Student: The target is ATP synthase subunit delta from Candidatus Acetothermia bacterium, possibly just one domain of it.

Target sequence: MRSREIAERYAAALYAVAQEEGITDAIEAELSAIVDAVRTIPDFDRFFTHPLIPREEKVSLLEEAFPESSEYVRNMIRLLVRNGREAYLDMIYDRFLAVRAEAEGITRVRVIAASPLTEEEKVRLKERLAEALRGPVRIEEVSDESLIAGVRLDVEGKVIDGTLRARLDALRGSLAR

Starting binder: MREELLRMLERLWKVFERYDERSEKNEKKGDDKEGRRIRRIVRLILRILYKFLEKMERREEREEEREDDDDQ

Predicted structure:
């Protein structure tokens, strides 16, 4: 079974509907909230995929936990549970982000820092990266306490030439100050 | 099967207790929307697990009663 291909189909279908309805940001936020809970709560994945837990209880859990979710996300979850594909939620979210980035020309940048950035620092960083990369940017923050100071910027999906590298190096230098 | 679910219940109960303590501290700091959501989800999971384990226990009691009757 090619689980990545299945997750890609769900993600592409959900993205297509989200784009058509003009609610892509909302759908992404809904998926992010659900997946964050899956990743944060110990044993959530084992519970949610457990074959002895009735299907309707799994659906009811997510609908009660996320009452603001759109019918599109709710319908996808019902379909996943009906088809025994509960385990794909996390991968569907990752694939949704990738499908969106490709479709909208978003450059994904991992920011590896010794300590969490403030919200103001994130806003400034996103603006500067968008200027340096000449396009929309998504920041993924990763904490790495082994770093003594400063930040590391990993630009995913872009071929970095010398001019772009010089801009990114200048940006890293200004952040270290 | 039942043992696996029981272990899951016990672990999540400890998580719920730890989150309850931290939520009280974070409420003093202001908004703790993330903690409230996580606590709600864990409570819902615990409710489902408890209900299902109780149902399994009742089925086992009925099976034992039938076996006792057959032995007589």
């Amino acid at each position: 079974m090619r689980s990545r291909e299945i997750a890609e189909r769900y993600a592409a279908a959900l993205y297509a509907v989200a784009q058509e309805e003009g609610i892509t940001d909302a759908i992404e936020a809904e998926l992010s909230a659900i997946v964050d809970a899956v990743r944060t709560i110990p044993d959530f994945d084992r519970f949610f995929t457990h074959p002895l837990i009735p299907r309707e209880e799994k659906v009811s859990l997510l609908e009660e936990a996320f009452p603001e979710s759109s019918e599109y996300v709710r319908n996808m979850i019902r379909l996943l549970v009906r088809n025994g594909r509960e385990a794909y939620l996390d991968m569907i979210y990752d694939r949704f982000l990738a499908v969106r980035a490709e479709a909208e020309g978003i450059t994904r940048v991992r920011v590896i820092a010794a300590s969490p950035l403030t919200e103001e620092e994130k806003v400034r960083l996103k603006e500067r990266l968008a200027e340096a990369l000449r396009g929309p940017v998504r920041i993924e923050e990763v904490s790495d306490e082994s770093l003594i100071a400063g930040v590391r910027l990993d630009v995913e999906g872009k071929v970095i030439d010398g001019t772009l590298r010089a801009r990114l190096d200048a940006l890293r230098g200004s952040l270290a100050r | 099967m039942r043992e696996e679910l029981l272990r899951m219940l016990e672990r999540l109960w400890k998580v719920f207790e730890r989150y309850d303590e931290r939520s009280e501290k974070n409420e003093k700091k202001g908004d703790d929307k993330e903690g409230r959501r996580i606590r709600r989800i864990v409570r819902l999971i615990l409710r489902i697990l408890y209900k299902f384990l109780e149902k399994m226990e009742r089925r086992e009691e009925r099976e034992e009663e039938r076996e006792d009757d057959d032995d007589q």

All structures and binding effects here are computed predictions, not laboratory measurements.

In the first round, binder Glu4 only grazes the target's His50. Is predicted binding lower or higher with methionine in its place?

Tutor: Lower. The variant has no reliable modelled pose, which the loss of so faint a contact doesn't explain. The starting design remains the reference, our best so far.

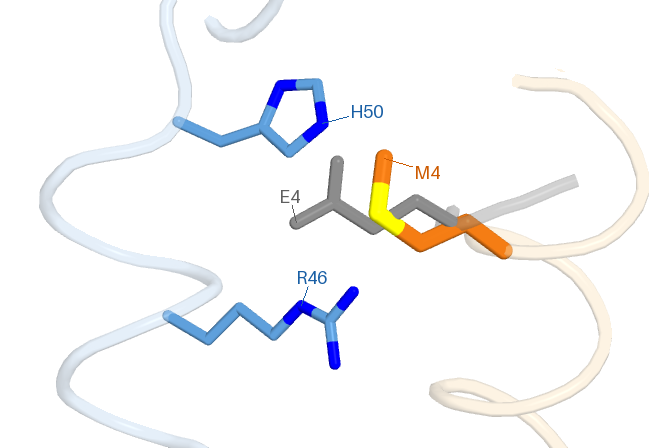
Methionine (orange) in place of binder Glu4 (gray), with target Arg46 and His50 (blue). Each close-up shows one of several predicted models, with close polar atoms joined by dashes; a bond that most other predictions lack is treated as absent in the text.

Student: Binder Arg37 rests against the target's Phe66. Before I order asparagine in its place, does it hurt binding?

Tutor: No, it's predicted to be essentially neutral. Asparagine makes no lasting contact, though binder Arg40 picks up the target's Ala65. The reference stands.

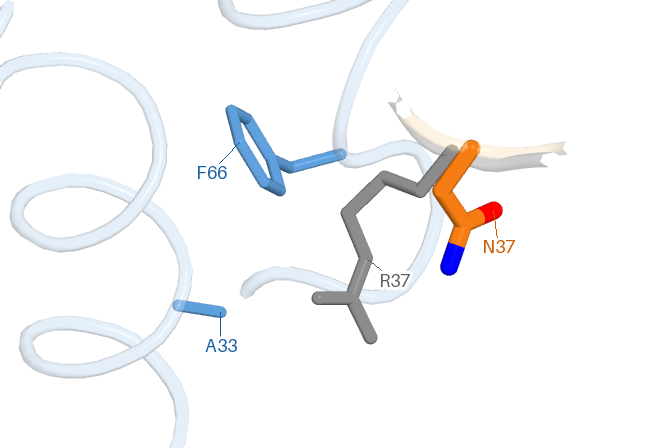
Asparagine in place of binder Arg37, with target Ala33 and Phe66.

Student: Binder Ile41 nestles among the target's Ile41, Phe44, Ala65 and Phe66. Does methionine in its place hold the target more firmly?

Tutor: No, less firmly in the prediction, so isoleucine stays. Methionine keeps those partners and adds the target's Ala37, but a long, flexible chain may suit this hydrophobic patch less than a compact, branched one.

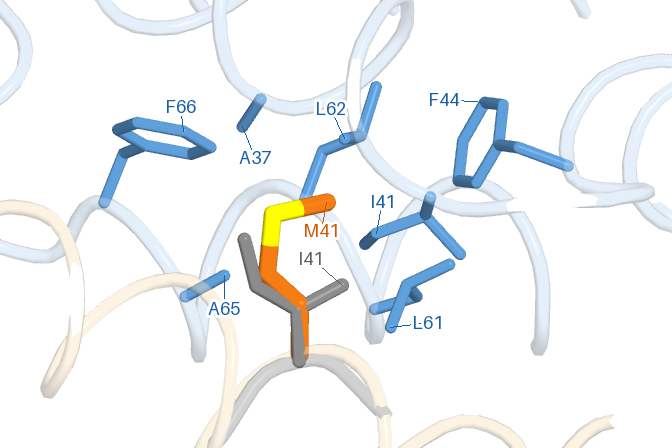
Methionine in place of binder Ile41, with target Ala37, Ile41, Phe44, Ala65 and Phe66.

Student: Met8, in the binder's first helix, lies against the target's Asp43, Arg46 and Phe47. Should I expect a boost from phenylalanine in its place?

Tutor: No, expect a decline, and keep the reference. No dependable pose emerges; perhaps the rigid ring is too bulky here.

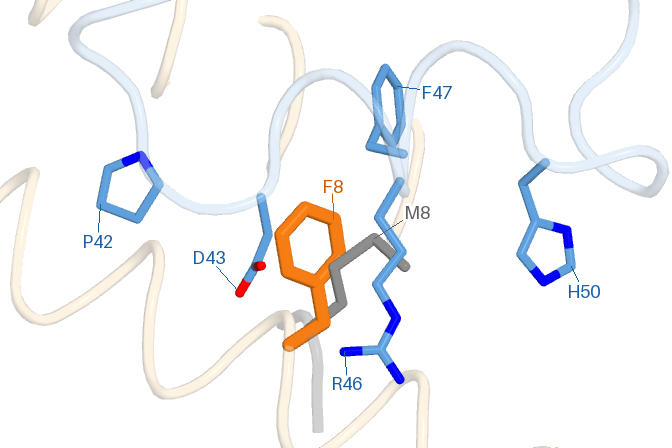
Phenylalanine in place of binder Met8, with target Asp43, Arg46 and Phe47.

Student: Ile38, in the binder's second helix, touches the target's Thr40 and Ile41. Is histidine in its place likely to hurt?

Tutor: No, it should actually help, and it joins the reference. Histidine still meets the target's Ile41 and hydrogen-bonds to its Asp36. A polar side chain probably suits this acidic edge of the patch.

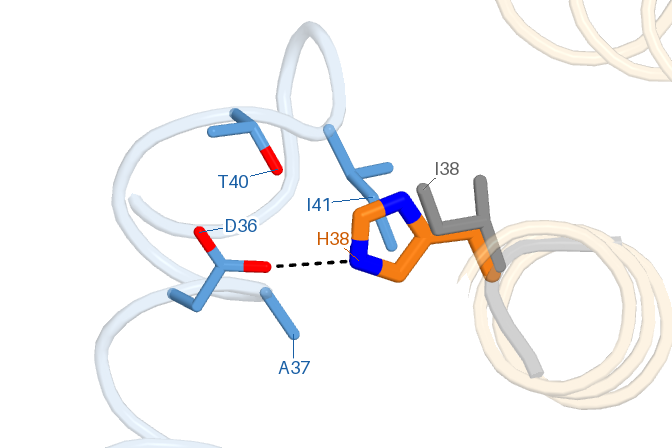
Histidine in place of binder Ile38, with target Asp36, Ala37, Thr40 and Ile41.

Student: Binder Glu34 sits near the target's Asp36, both negatively charged. Does the variant with arginine in its place bind more tightly?

Tutor: Yes, it's predicted to, and becomes the reference. Arginine forms a salt bridge with that aspartate, likely turning repulsion into attraction.

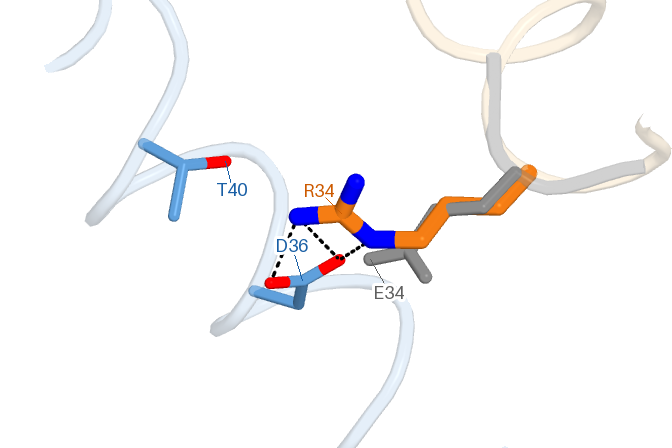
Arginine in place of binder Glu34, with target Asp36 and Thr40.

Student: Met1, at the binder's tip, leans on the target's His50 and Leu52. Is binding lower or higher with lysine in its place?

Tutor: Neither; the prediction is essentially the same, and methionine stays. Lysine only brushes those residues, while binder Leu5 gains the target's Leu52, possibly compensating.

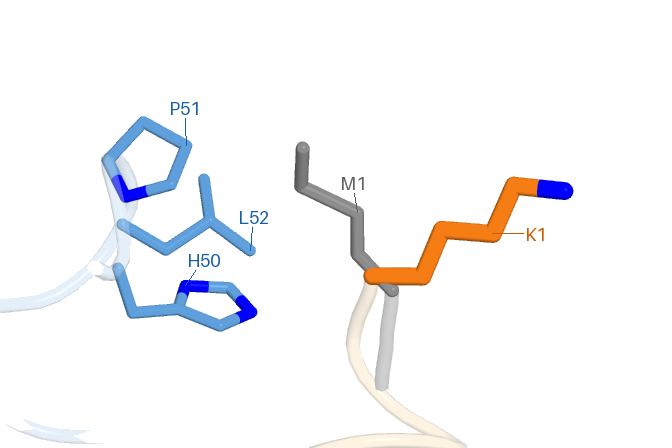
Lysine in place of binder Met1, with target His50, Pro51 and Leu52.

Student: This round combines leucine in place of Arg40, valine in place of Ile41 and glycine in place of Glu65. The arginine skims the target's Glu64, the isoleucine fills the hydrophobic patch, and the glutamate has no steady partner. Would ordering these cost me binding?

Tutor: No, together they're predicted to be neutral, and none is kept. Valine loses the target's Ala65 and Phe66, leucine reaches that Ala65, and glycine makes no stable contact. Binder Arg37 gains a hydrogen bond to the target's Ala65 backbone and a salt bridge to its Glu68, so gains may offset losses.

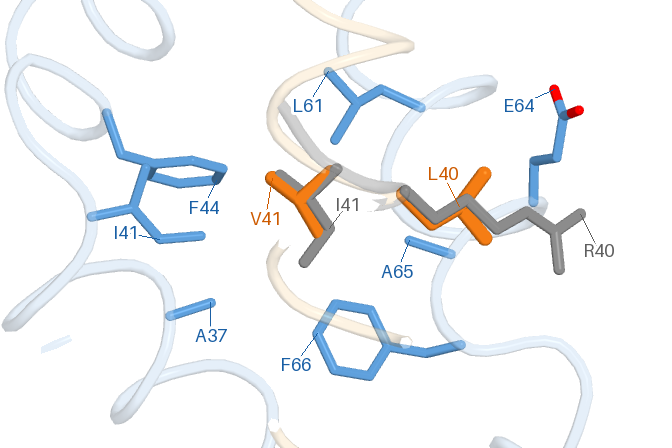
Leucine in place of binder Arg40 and valine in place of Ile41, with target Ile41, Phe44, Glu64, Ala65 and Phe66.

Student: Binder Leu49 presses on the target's Phe47. I'm curious whether tyrosine in its place gives a firmer hold.

Tutor: No, a far weaker one is predicted, so leucine stays. Tyrosine hydrogen-bonds to the target's Phe47 backbone and touches its His50 and Ile53. But binder Met1 and Leu5 lose that His50, and Met8 loses the target's Asp43, suggesting the larger ring displaces the first helix.

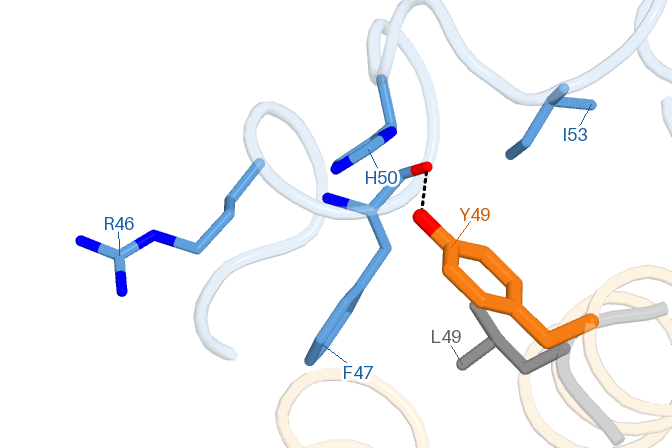
Tyrosine in place of binder Leu49, with target Arg46, Phe47, His50 and Ile53.

Student: Binder Glu4 grazes the target's His50, Ile45 sits against its Phe44, Phe47 and Leu61, and Arg47 salt-bridges to its Glu64. Should I expect a boost from aspartate in place of Glu4, arginine in place of Ile45 and tyrosine in place of Arg47?

Tutor: No, expect a steep decline, with no trustworthy pose. The reference stands. Burying arginine among hydrophobic residues is a plausible cause, but the three substitutions can't be separated.

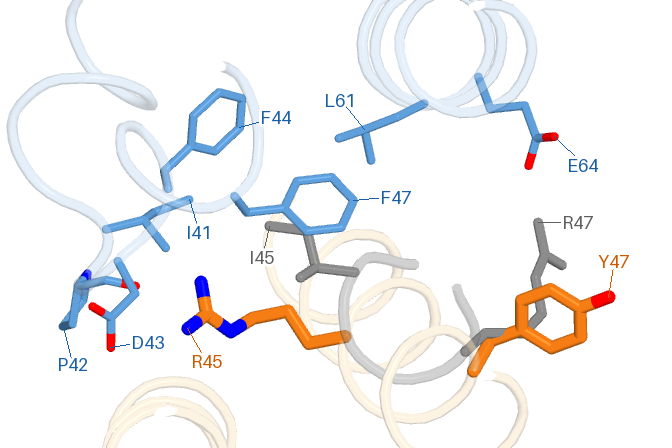
Arginine in place of binder Ile45 and tyrosine in place of Arg47, overlaid on the earlier pose, with target Phe44, Phe47, Leu61 and Glu64.

Student: Lys28, in a binder loop, has no steady target contact. Is glycine in its place likely to hurt?

Tutor: No, the predicted interaction stays about the same, probably because neither residue engages the target. Lysine stays.

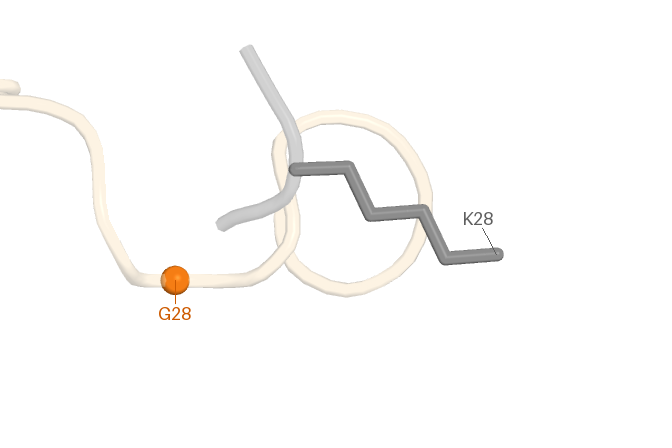
Glycine in place of binder Lys28, with the old binder overlaid on the new pose and no target residue close enough to draw.

Student: Binder Phe52 lies against the target's Leu52 and Pro54. Does asparagine in its place bind more tightly?

Tutor: Yes, in the prediction, making this the reference. Asparagine keeps the target's Pro54 and hydrogen-bonds to its Glu57. Binder Leu5, Met8 and Ile48 also gain contacts, so the smaller side chain may let both helices settle closer.

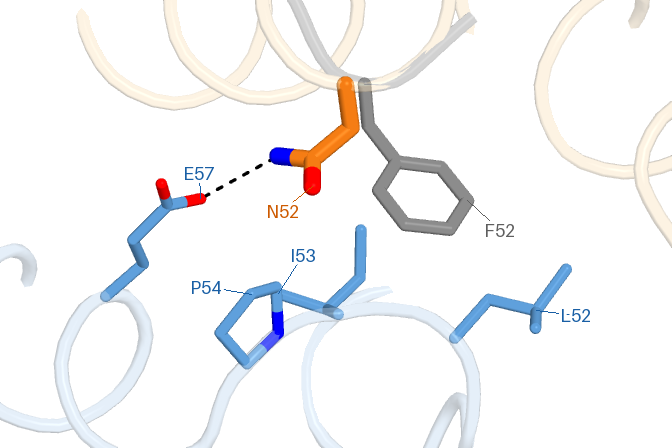
Asparagine in place of binder Phe52, with target Leu52, Ile53, Pro54 and Glu57.

Student: Binder Arg40 skims the target's Glu64. Is binding lower or higher with glycine in its place?

Tutor: Neither, as modelled, so the reference stands. Glycine has no steady partner, suggesting that the arginine's glancing contact adds little.

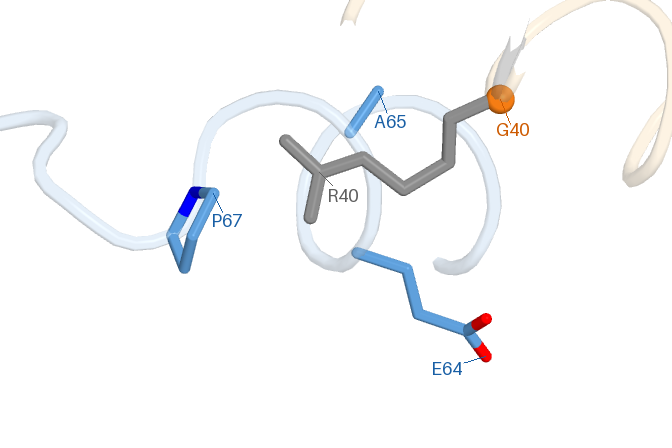
Glycine in place of binder Arg40, with target Glu64, Ala65 and Pro67.

Student: Binder Arg37 still rests on the target's Phe66. If I order leucine in its place, does binding suffer?

Tutor: No, it's predicted to be neutral, and arginine stays. Leucine keeps that contact, but asparagine lost it without penalty, so this position seems tolerant.

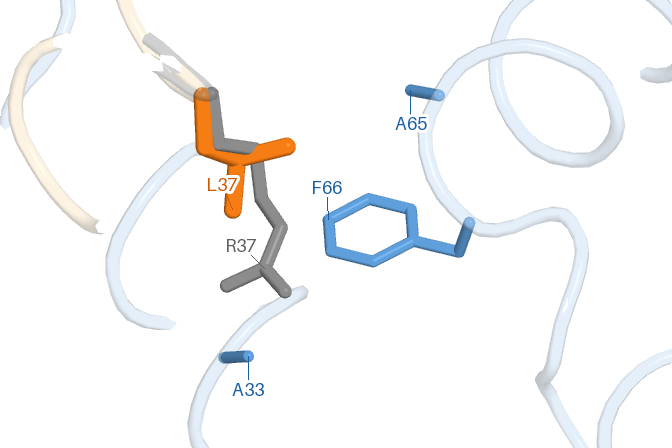
Leucine in place of binder Arg37, with target Ala33, Ala65 and Phe66.

Student: Binder Met8 now touches the target's Asp43, Arg46, Phe47 and His50, Glu24 has no steady partner, and Arg40 skims the target's Glu64. Do leucine in place of Met8, lysine in place of Glu24 and leucine in place of Arg40 give a firmer hold?

Tutor: Yes, a firmer one is predicted, and all three enter the reference. Leu8 keeps those partners except His50, Lys24 makes no lasting contact, and Leu40 brushes the target's Glu64 and Ala65. Binder Val42 regains the target's Ile41, while binder Arg47 loses its salt bridge. Leucine may fit position 8 more neatly, but no single substitution can take the credit.

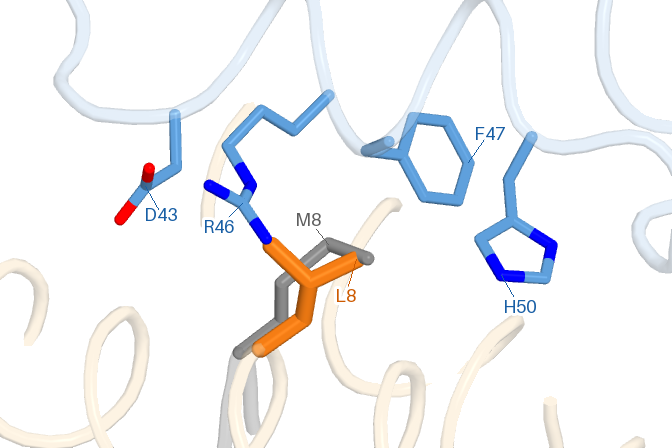
Leucine in place of binder Met8, with target Asp43, Arg46, Phe47 and His50.

Student: Binder Leu12 is in faint contact with the target's Ile41, Pro42 and Asp43. Should I expect a boost from phenylalanine in its place?

Tutor: No, expect no change, so leucine stays. The ring settles against the target's Asp43 and Phe47, but binder Leu8 loses that Asp43 and Leu5 loses the target's Ile53, perhaps an even trade.

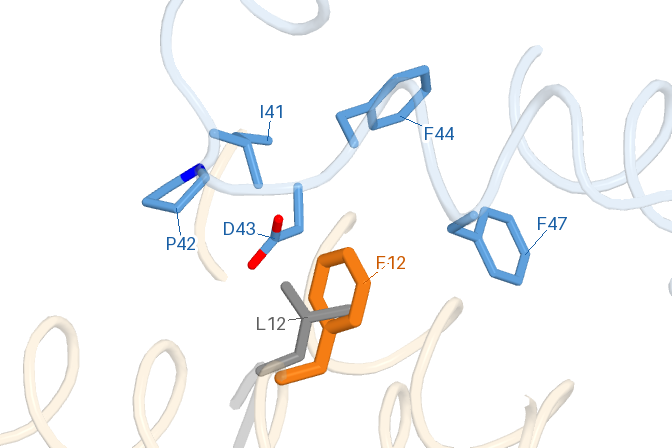
Phenylalanine in place of binder Leu12, with target Ile41, Pro42, Asp43, Phe44 and Phe47.

Student: Which design is best overall?

Tutor: The one carrying Leu8, Lys24, Arg34, His38, Leu40 and Asn52. Its predicted binding is far better than the starting design's, and its modelled interface is confident.

Final binder: MREELLRLLERLWKVFERYDERSKKNEKKGDDKRGRRHRLIVRLILRILYKNLEKMERREEREEEREDDDDQ

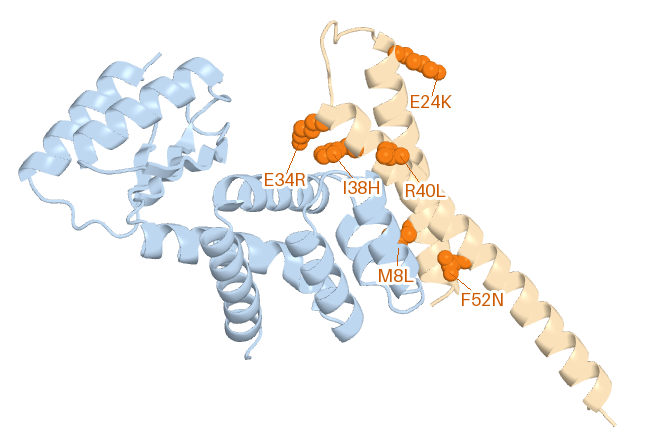
The final complex, with the target pale blue, the binder pale orange and the changed side chains as orange spheres.

Student: What does this target want from a binder?

Tutor: The predictions favor a compact hydrophobic core with polar edges. Binder Ile41, Leu44, Ile45, Ile48 and Leu49 cover the target's Ile41, Phe44, Phe47, Leu61 and Phe66. From the first helix, binder Leu5 and Leu8 extend that cover to the target's His50, Leu52 and Phe47.

At the edges, they favor partners for the target's acidic residues: binder Arg34 and His38 for Asp36, and Asn52 for Glu57. Binder Lys51 and Arg11 also form salt bridges, to the target's Glu57 and Asp43, though neither is varied here. Binder positions 1, 28, 37 and 40 appear tolerant.

The predictions argue against a negative charge at binder position 34, aromatic rings at 8 or 49, methionine at 4 or 41 and, less certainly, a buried charge at 45.